Q: The target is the mammalian protein S100-A10: MPSQMEHAMETMMFTFHKFAGDKGYLTKEDLRVLTEKEFPGFLENQKDPLAVDKIMKDLDQCRDGKVGFQSFFSLIAGLTIACNDCFVVHMKQKGKK

The starting binder is a nanobody: QVQLVESGGGLVQAGGSLRLSCAASGITSLIIEEGWYRQAPGKERELVAGILSIGGSTYYADSVKGRFTISRDNAKNTVYLQMNSLKPEDTAVYYCAARSLLGREYDYWGQGTQVTVSS

Computed backbone of the complex, before any changes:
Amino acid sequence: MPSQMEHAMETMMFTFHKFAGDKGYLTKEDLRVLTEKEFPGFLENQKDPLAVDKIMKDLDQCRDGKVGFQSFFSLIAGLTIACNDCFVVHMKQKGKK
Amino acid sequence: QVQLVESGGGLVQAGGSLRLSCAASGITSLIIEEGWYRQAPGKERELVAGILSIGGSTYYADSVKGRFTISRDNAKNTVYLQMNSLKPEDTAVYYCAARSLLGREYDYWGQGTQVTVSS
Repeated sequence: MPSQMEHAMETMMFTFHKFAGDKGYLTKEDLRVLTEKEFPGFLENQKDPLAVDKIMKDLDQCRDGKVGFQSFFSLIAGLTIACNDCFVVHMKQKGKK
Repeated sequence: QVQLVESGGGLVQAGGSLRLSCAASGITSLIIEEGWYRQAPGKERELVAGILSIGGSTYYADSVKGRFTISRDNAKNTVYLQMNSLKPEDTAVYYCAARSLLGREYDYWGQGTQVTVSS
């Protein structure tokens, strides 16, 4: 049976391919749908009509309009690092109860 | 190029309030985390408050929790720090900072604004 970490890795891989389809990459439209479904509220909190364009600009280093799995993982890493900053502070404060 | 400009600092008596603003310009990358840090003379820079784009979560240093509130006005691309019940210990230069999607740490820092709380 896969460990919790192995399951998390499988979930990320399946999620990417669910939205990328047989072509194996995300377009801007695929990325928009993915972020809306998998990160609910993220785009709403941004309130920037160019948010997906900015994500594409950051991730599409080849400027071919395609986001591969490696670039998708960079999106996950960036979001996770930010969440971890908040998590660490809250954990220290809970430990002081 | 990206610039963060703080404003709203000044001299205030203990128990008073101030609101700091951090206006961002020239942003071409997605900013996913913003925060306020402060540095008093002879001390290291310390976290005051942070805010995340994802989920909108906020977090605060113990020393300011319950007195300070961080918020963001996305339409104005501005982050605020509302500081209430100020103490002399809050005297410091306050810096705003931002982290981009691909940044591994805070990429952008303002020049700072002085806050002085007199007894």

With residues numbered sequentially along each chain, how does this design sit?

A: It lies across a mostly helical surface. The binder's L30, I32, L52, I54 and L101, spread over all three CDRs, cover a hydrophobic patch that includes the target's F42, I55, L79 and C83. At the edge, the binder's S29 hydrogen-bonds to the target's D58, while framework residues reach the target's Q93 and K96. All structures and changes in binding discussed here come from computational prediction, with no laboratory measurement.

Q: Taking that as the baseline, what does E33Y/R99K do to the binder?

A: Predicted affinity decreases sharply. The binder's E33 lies against the target's A82 and D85, and R99 grazes the target's I81. Tyrosine removes an acid from beside another acid, which looks helpful, but adds bulk, while lysine shortens the basic side chain. The variant has no reliable modelled placement, so neither mutation can be singled out.

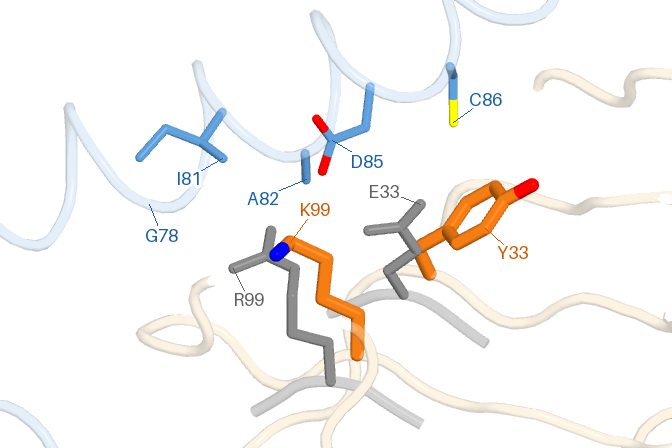
E33Y/R99K near the target's I81, A82 and D85, with old side chains gray, new ones orange and target residues blue. These views use one predicted model apiece and draw its polar contacts as dashes; the text goes by what most predictions agree on, which may be fewer bonds.

Q: What about L30Y/E33W?

A: This design ranks far lower. The binder's L30 nestles among the target's F42, Q46, A51 and I55. Large rings there and at position 33 may crowd the interface, though the prediction is too uncertain to show new contacts.

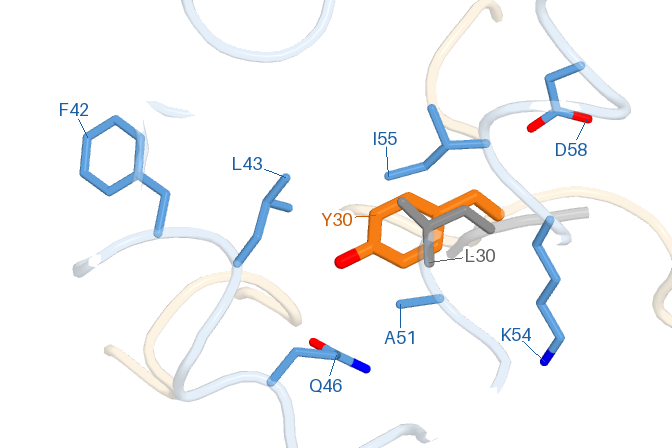
L30Y among the target's F42, Q46, A51 and I55.

Q: And E33R/S53M?

A: It is computed to be strongly unfavorable. Arginine could in principle pair with the target's D85, while methionine gives up the hydroxyl with which the binder's S53 bonds to the target's Q46. No dependable complex emerges to show either effect.

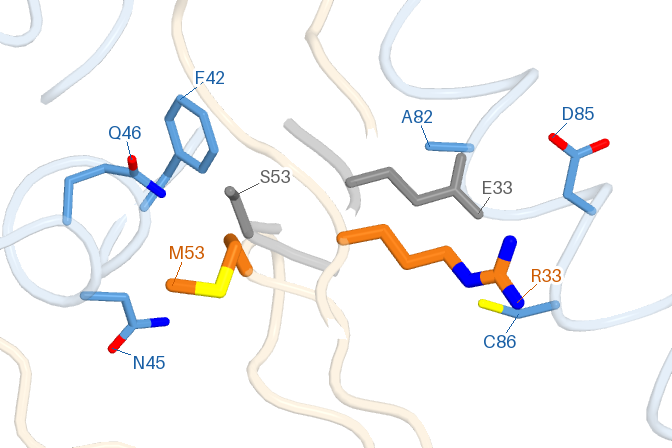
E33R/S53M with the target's F42, Q46, A82 and D85.

Q: How does S29E/L30S fare?

A: It is inferior by the score, and its position on the target is unresolved. Glutamate replaces a hydrogen-bond partner of the target's D58 with a like charge, and serine removes most of leucine's hydrophobic surface. Either could be responsible.

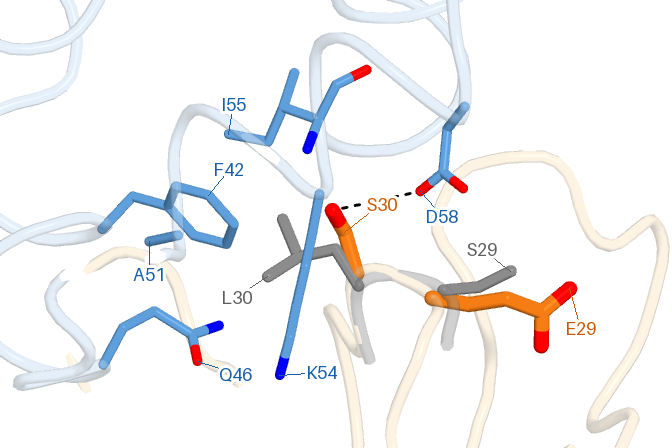
S29E/L30S beside the target's F42, I55 and D58.

Q: What happens with L30I/S53M?

A: Predicted affinity increases, and this becomes the baseline. The binder's I30 keeps the backbone hydrogen bond to the target's D58 and touches K54 in place of F42. M53 trades serine's hydrogen bond to the target's Q46 for packing, while retaining the backbone bond to N45. The binder's I32 also reaches F42. Better nonpolar coverage may explain the gain, which belongs to the pair.

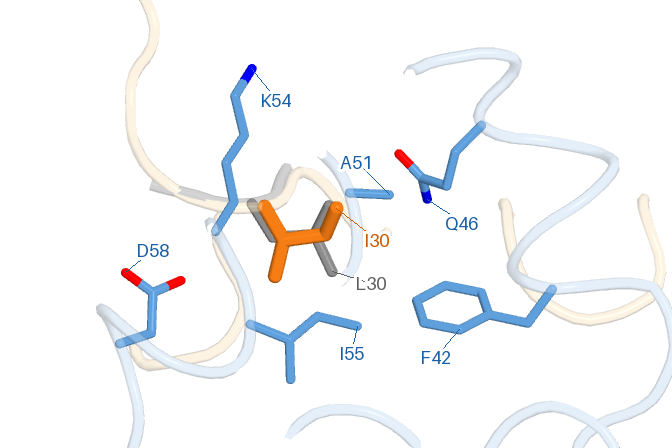
L30I among the target's F42, A51, K54 and I55.

Q: From there, what does I30H/M53W do?

A: The pair is predicted to be highly deleterious. Rigid rings replace aliphatic side chains lying against the target's I55 and F42, respectively. They may fit poorly, but there is no trustworthy structure to confirm that.

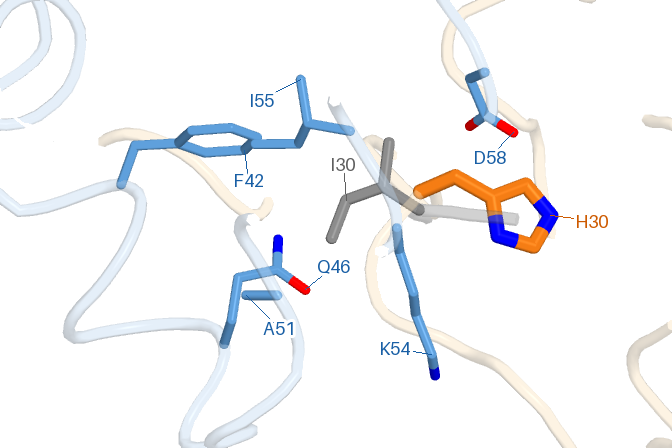
I30H, laid onto the earlier design's pose, near the target's A51, K54 and I55.

Q: What about L52I alone?

A: It is predicted to be neutral, so L52 stays. Isoleucine preserves contact with the target's A82 and C83 and loses C86, apparently at little cost.

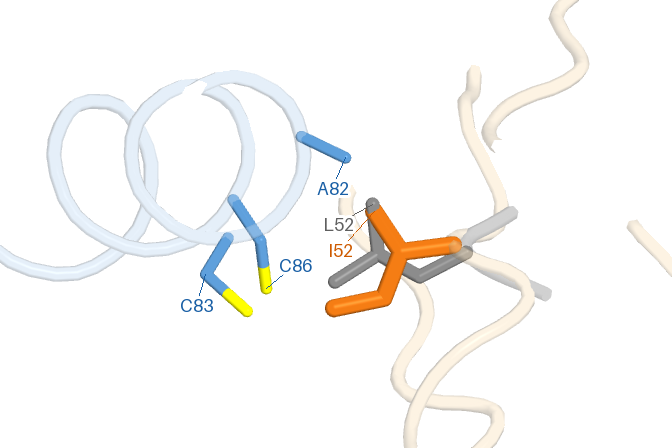
L52I facing the target's A82, C83 and C86.

Q: How does G55L/L101T rank?

A: Far lower, with no settled binding arrangement. The binder's G55 only brushes the target's N45, whereas L101 rests against the target's L59, L75 and G78. A smaller, more polar threonine plausibly suits that hydrophobic site poorly, although the added leucine may also matter.

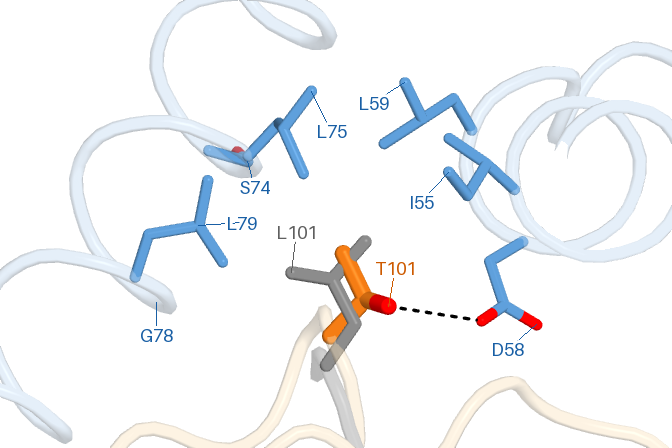
L101T near the target's L59, L75 and G78.

Q: And I32T?

A: Predicted affinity is essentially unchanged, and the mutation is not kept. Threonine retains the target's F42 but lets go of G78, L79 and A82, while the binder's I30 picks up F42. Those lost contacts seem dispensable here.

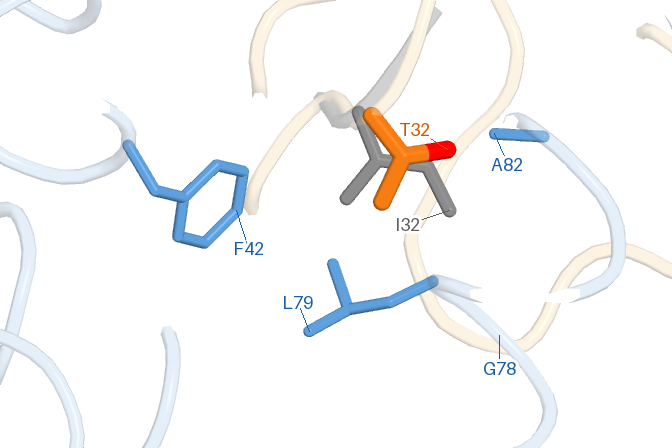
I32T with the target's F42, G78, L79 and A82.

Q: What does Y106I do?

A: It ranks about level with the baseline, which stands. The binder's Y106 only skims the target's D85, and isoleucine makes no consistent contact. Elsewhere, the binder's T28 loses its hydrogen bond to the target's K57, and I30 leaves K54, without an evident penalty.

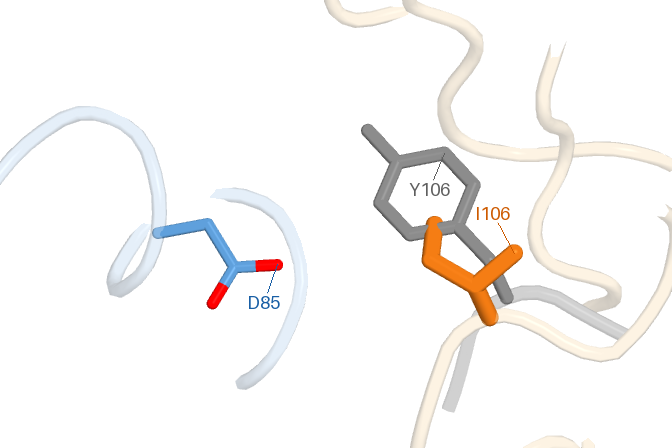
Y106I near the target's D85.

Q: How about I31L/M53S?

A: Predicted affinity decreases. Serine recovers its hydrogen bond to the target's Q46 but gives up methionine's packing there. The binder's position 31 loses its backbone bond to Q46, and T28 loses its bond to the target's K57. A looser CDR1 could contribute as well as the smaller side chain at 53.

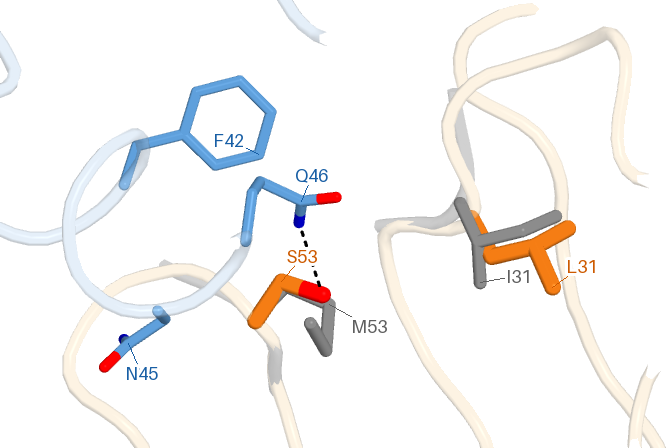
I31L/M53S beside the target's F42, N45 and Q46.

Q: What comes of I54L/G55W?

A: This design is superior by the score and becomes the baseline. The binder's L54 keeps the target's F39 and F42 and adds L79 and C83. W55 lies against C83, where glycine merely brushed N45, and the binder's R99 gains the target's A82. Together, the mutations appear to bury more of the hydrophobic patch.

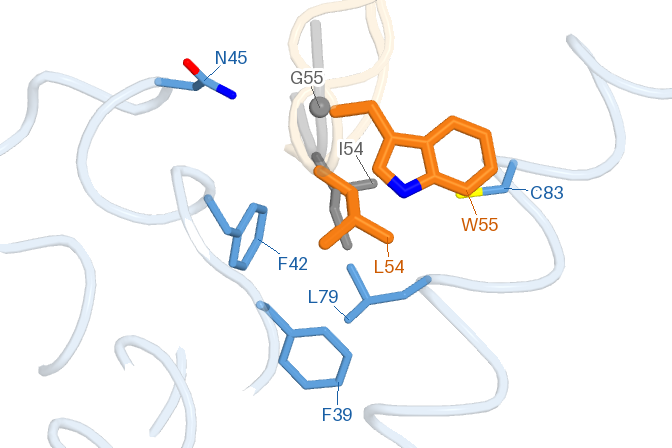
I54L/G55W with the target's F39, F42, L79 and C83.

Q: Next, I30T/Y59L?

A: It is computed to be very unfavorable. Threonine brings a hydroxyl toward the target's A51 and I55, and leucine removes the ring that spans the target's D85, C86 and V89. Either might weaken packing, but the model cannot place this variant convincingly.

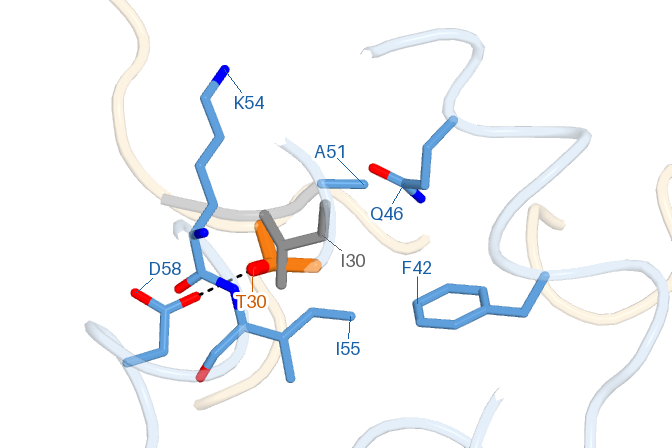
I30T among the target's Q46, A51, K54 and I55.

Q: What does L52I do on this baseline?

A: Here it is predicted to be beneficial, and it is carried forward. Isoleucine now holds the target's A82, C83 and C86, just as leucine does. The binder's L54 loses F42 and R99 loses A82, so the contacts do not explain the gain. Since this mutation is neutral on the earlier baseline, its value seems to depend on the neighboring L54 and W55.

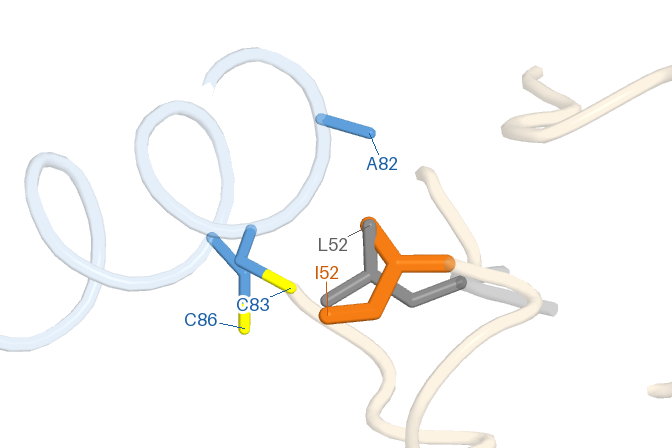
L52I against the target's A82, C83 and C86.

Q: And Y59F/L101F?

A: Predicted affinity decreases greatly. The binder's F59 keeps tyrosine's contacts, and F101 adds the target's D58 to leucine's. However, the binder's I27 loses a backbone bond to the target's K54, and contact with F42 passes from I30 to L54. The larger residue at 101 may displace CDR1, though the missing hydroxyl at 59 cannot be excluded.

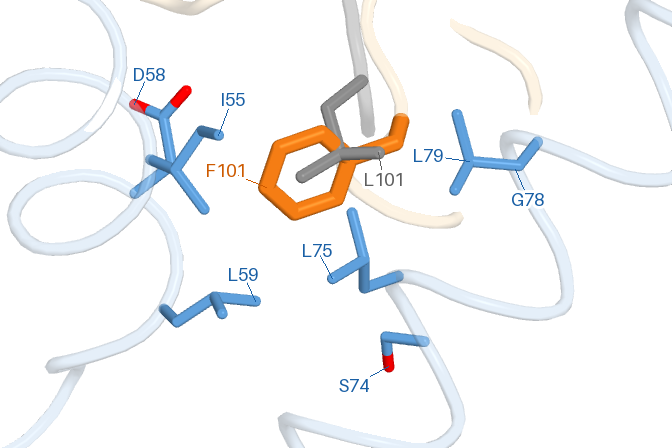
L101F beside the target's D58, L59, L75 and G78.

Q: How does I32Q/I52V compare?

A: It ranks lower. The binder's Q32 gains a hydrogen bond to the backbone of the target's G78 but loses L79, and the shorter V52 no longer reaches C86. Similar losses are tolerated earlier, so the cost may lie in burying a polar amide or leaving a gap at 52.

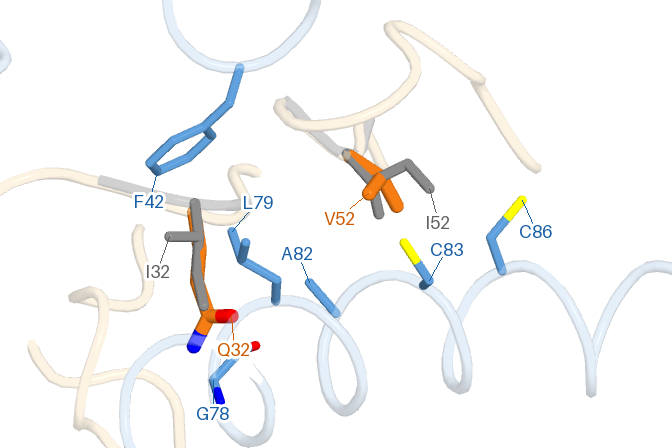
I32Q/I52V with the target's G78, L79, A82 and C86.

Q: What about S29A/I30L?

A: The design is inferior by the score. Alanine cannot make serine's hydrogen bond to the target's D58, and L30 loses both its backbone bond to D58 and its contact with K54. The binder's L101 also leaves the target's L59. Contacts gained by M53, L54 and R99 apparently fail to compensate.

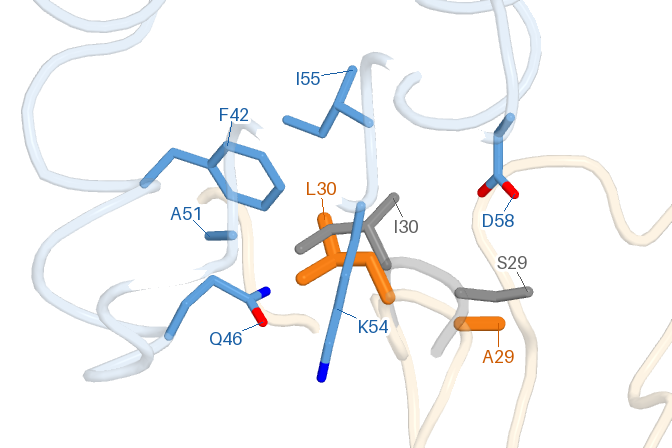
S29A/I30L near the target's K54, I55 and D58.

Q: What happens with I32T/Y106F?

A: It ranks higher and becomes the baseline. The binder's T32 keeps only the target's F42, and F106, like tyrosine, just skims D85. The gains lie elsewhere: the binder's M53 settles against the target's N45 and Q46, and L54 swaps L79 for F42. CDR2 may sit better, but I32T is neutral alone only on an earlier baseline, so neither mutation can take the credit.

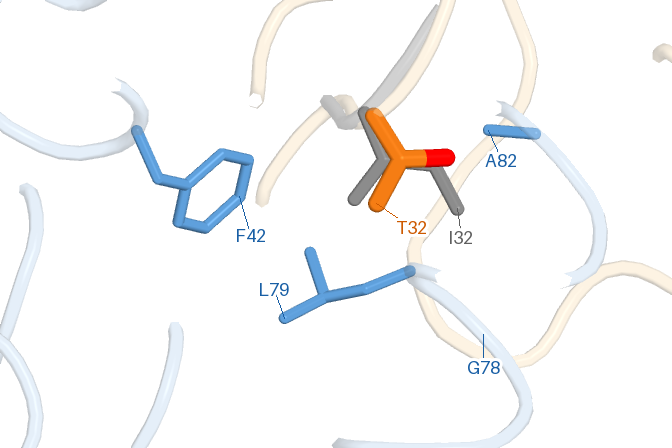
I32T facing the target's F42, G78, L79 and A82.

Q: And Y59R?

A: It is predicted to be deleterious. Arginine keeps the target's D85, C86 and V89 and forms a salt bridge with D85. Yet the binder's Y60 loses its backbone bond to the target's Q93, D62 loses its salt bridge with K96, and E33 leaves A82. The new charge pair seems to come at the expense of the framework's grip.

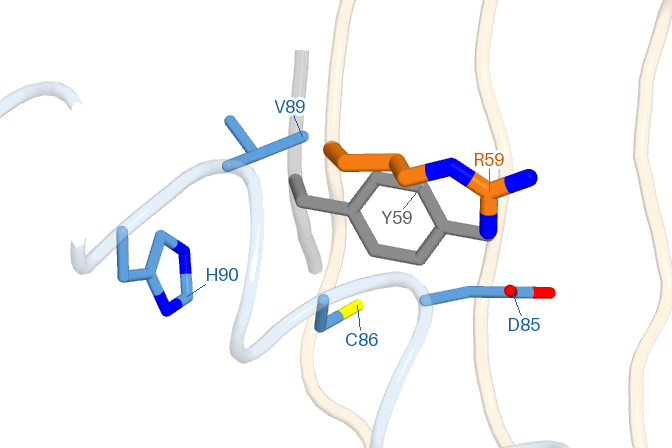
Y59R beside the target's D85, C86 and V89.

Q: Which design is best overall?

A: The one carrying L30I/I32T/L52I/S53M/I54L/G55W/Y106F. It ranks far above the start, with a confidently predicted interface: QVQLVESGGGLVQAGGSLRLSCAASGITSIITEEGWYRQAPGKERELVAGIIMLWGSTYYADSVKGRFTISRDNAKNTVYLQMNSLKPEDTAVYYCAARSLLGREFDYWGQGTQVTVSS

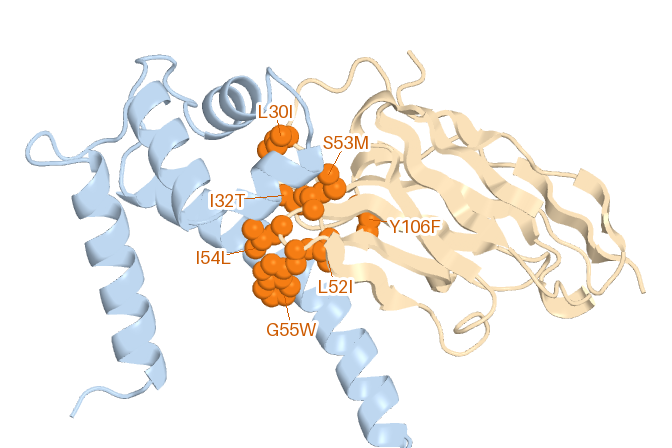
The final complex, with the target pale blue, the binder pale orange and side chains that differ from the start as orange spheres.

Q: What does this target want from a binder?

A: The predictions favor well-fitted nonpolar side chains surrounded by polar anchors. The binder's I30 covers the target's A51 and I55, and L101 meets L59 and L75. In CDR2, I52, M53, L54 and W55 together cover the target's F39, F42, A82, C83 and C86, while Y59 extends to V89. Position 32 can be as small as threonine.

The anchors worth preserving are the CDR1 hydrogen bonds to the target's Q46, K54, K57 and D58, and the framework links to Q93 and K96. The predictions disfavor designs with rings or small polar residues at binder positions 30 and 101, or bulky replacements for E33, although all that evidence comes from paired mutations. They also disfavor arginine at 59, where a new salt bridge comes with the loss of existing anchors.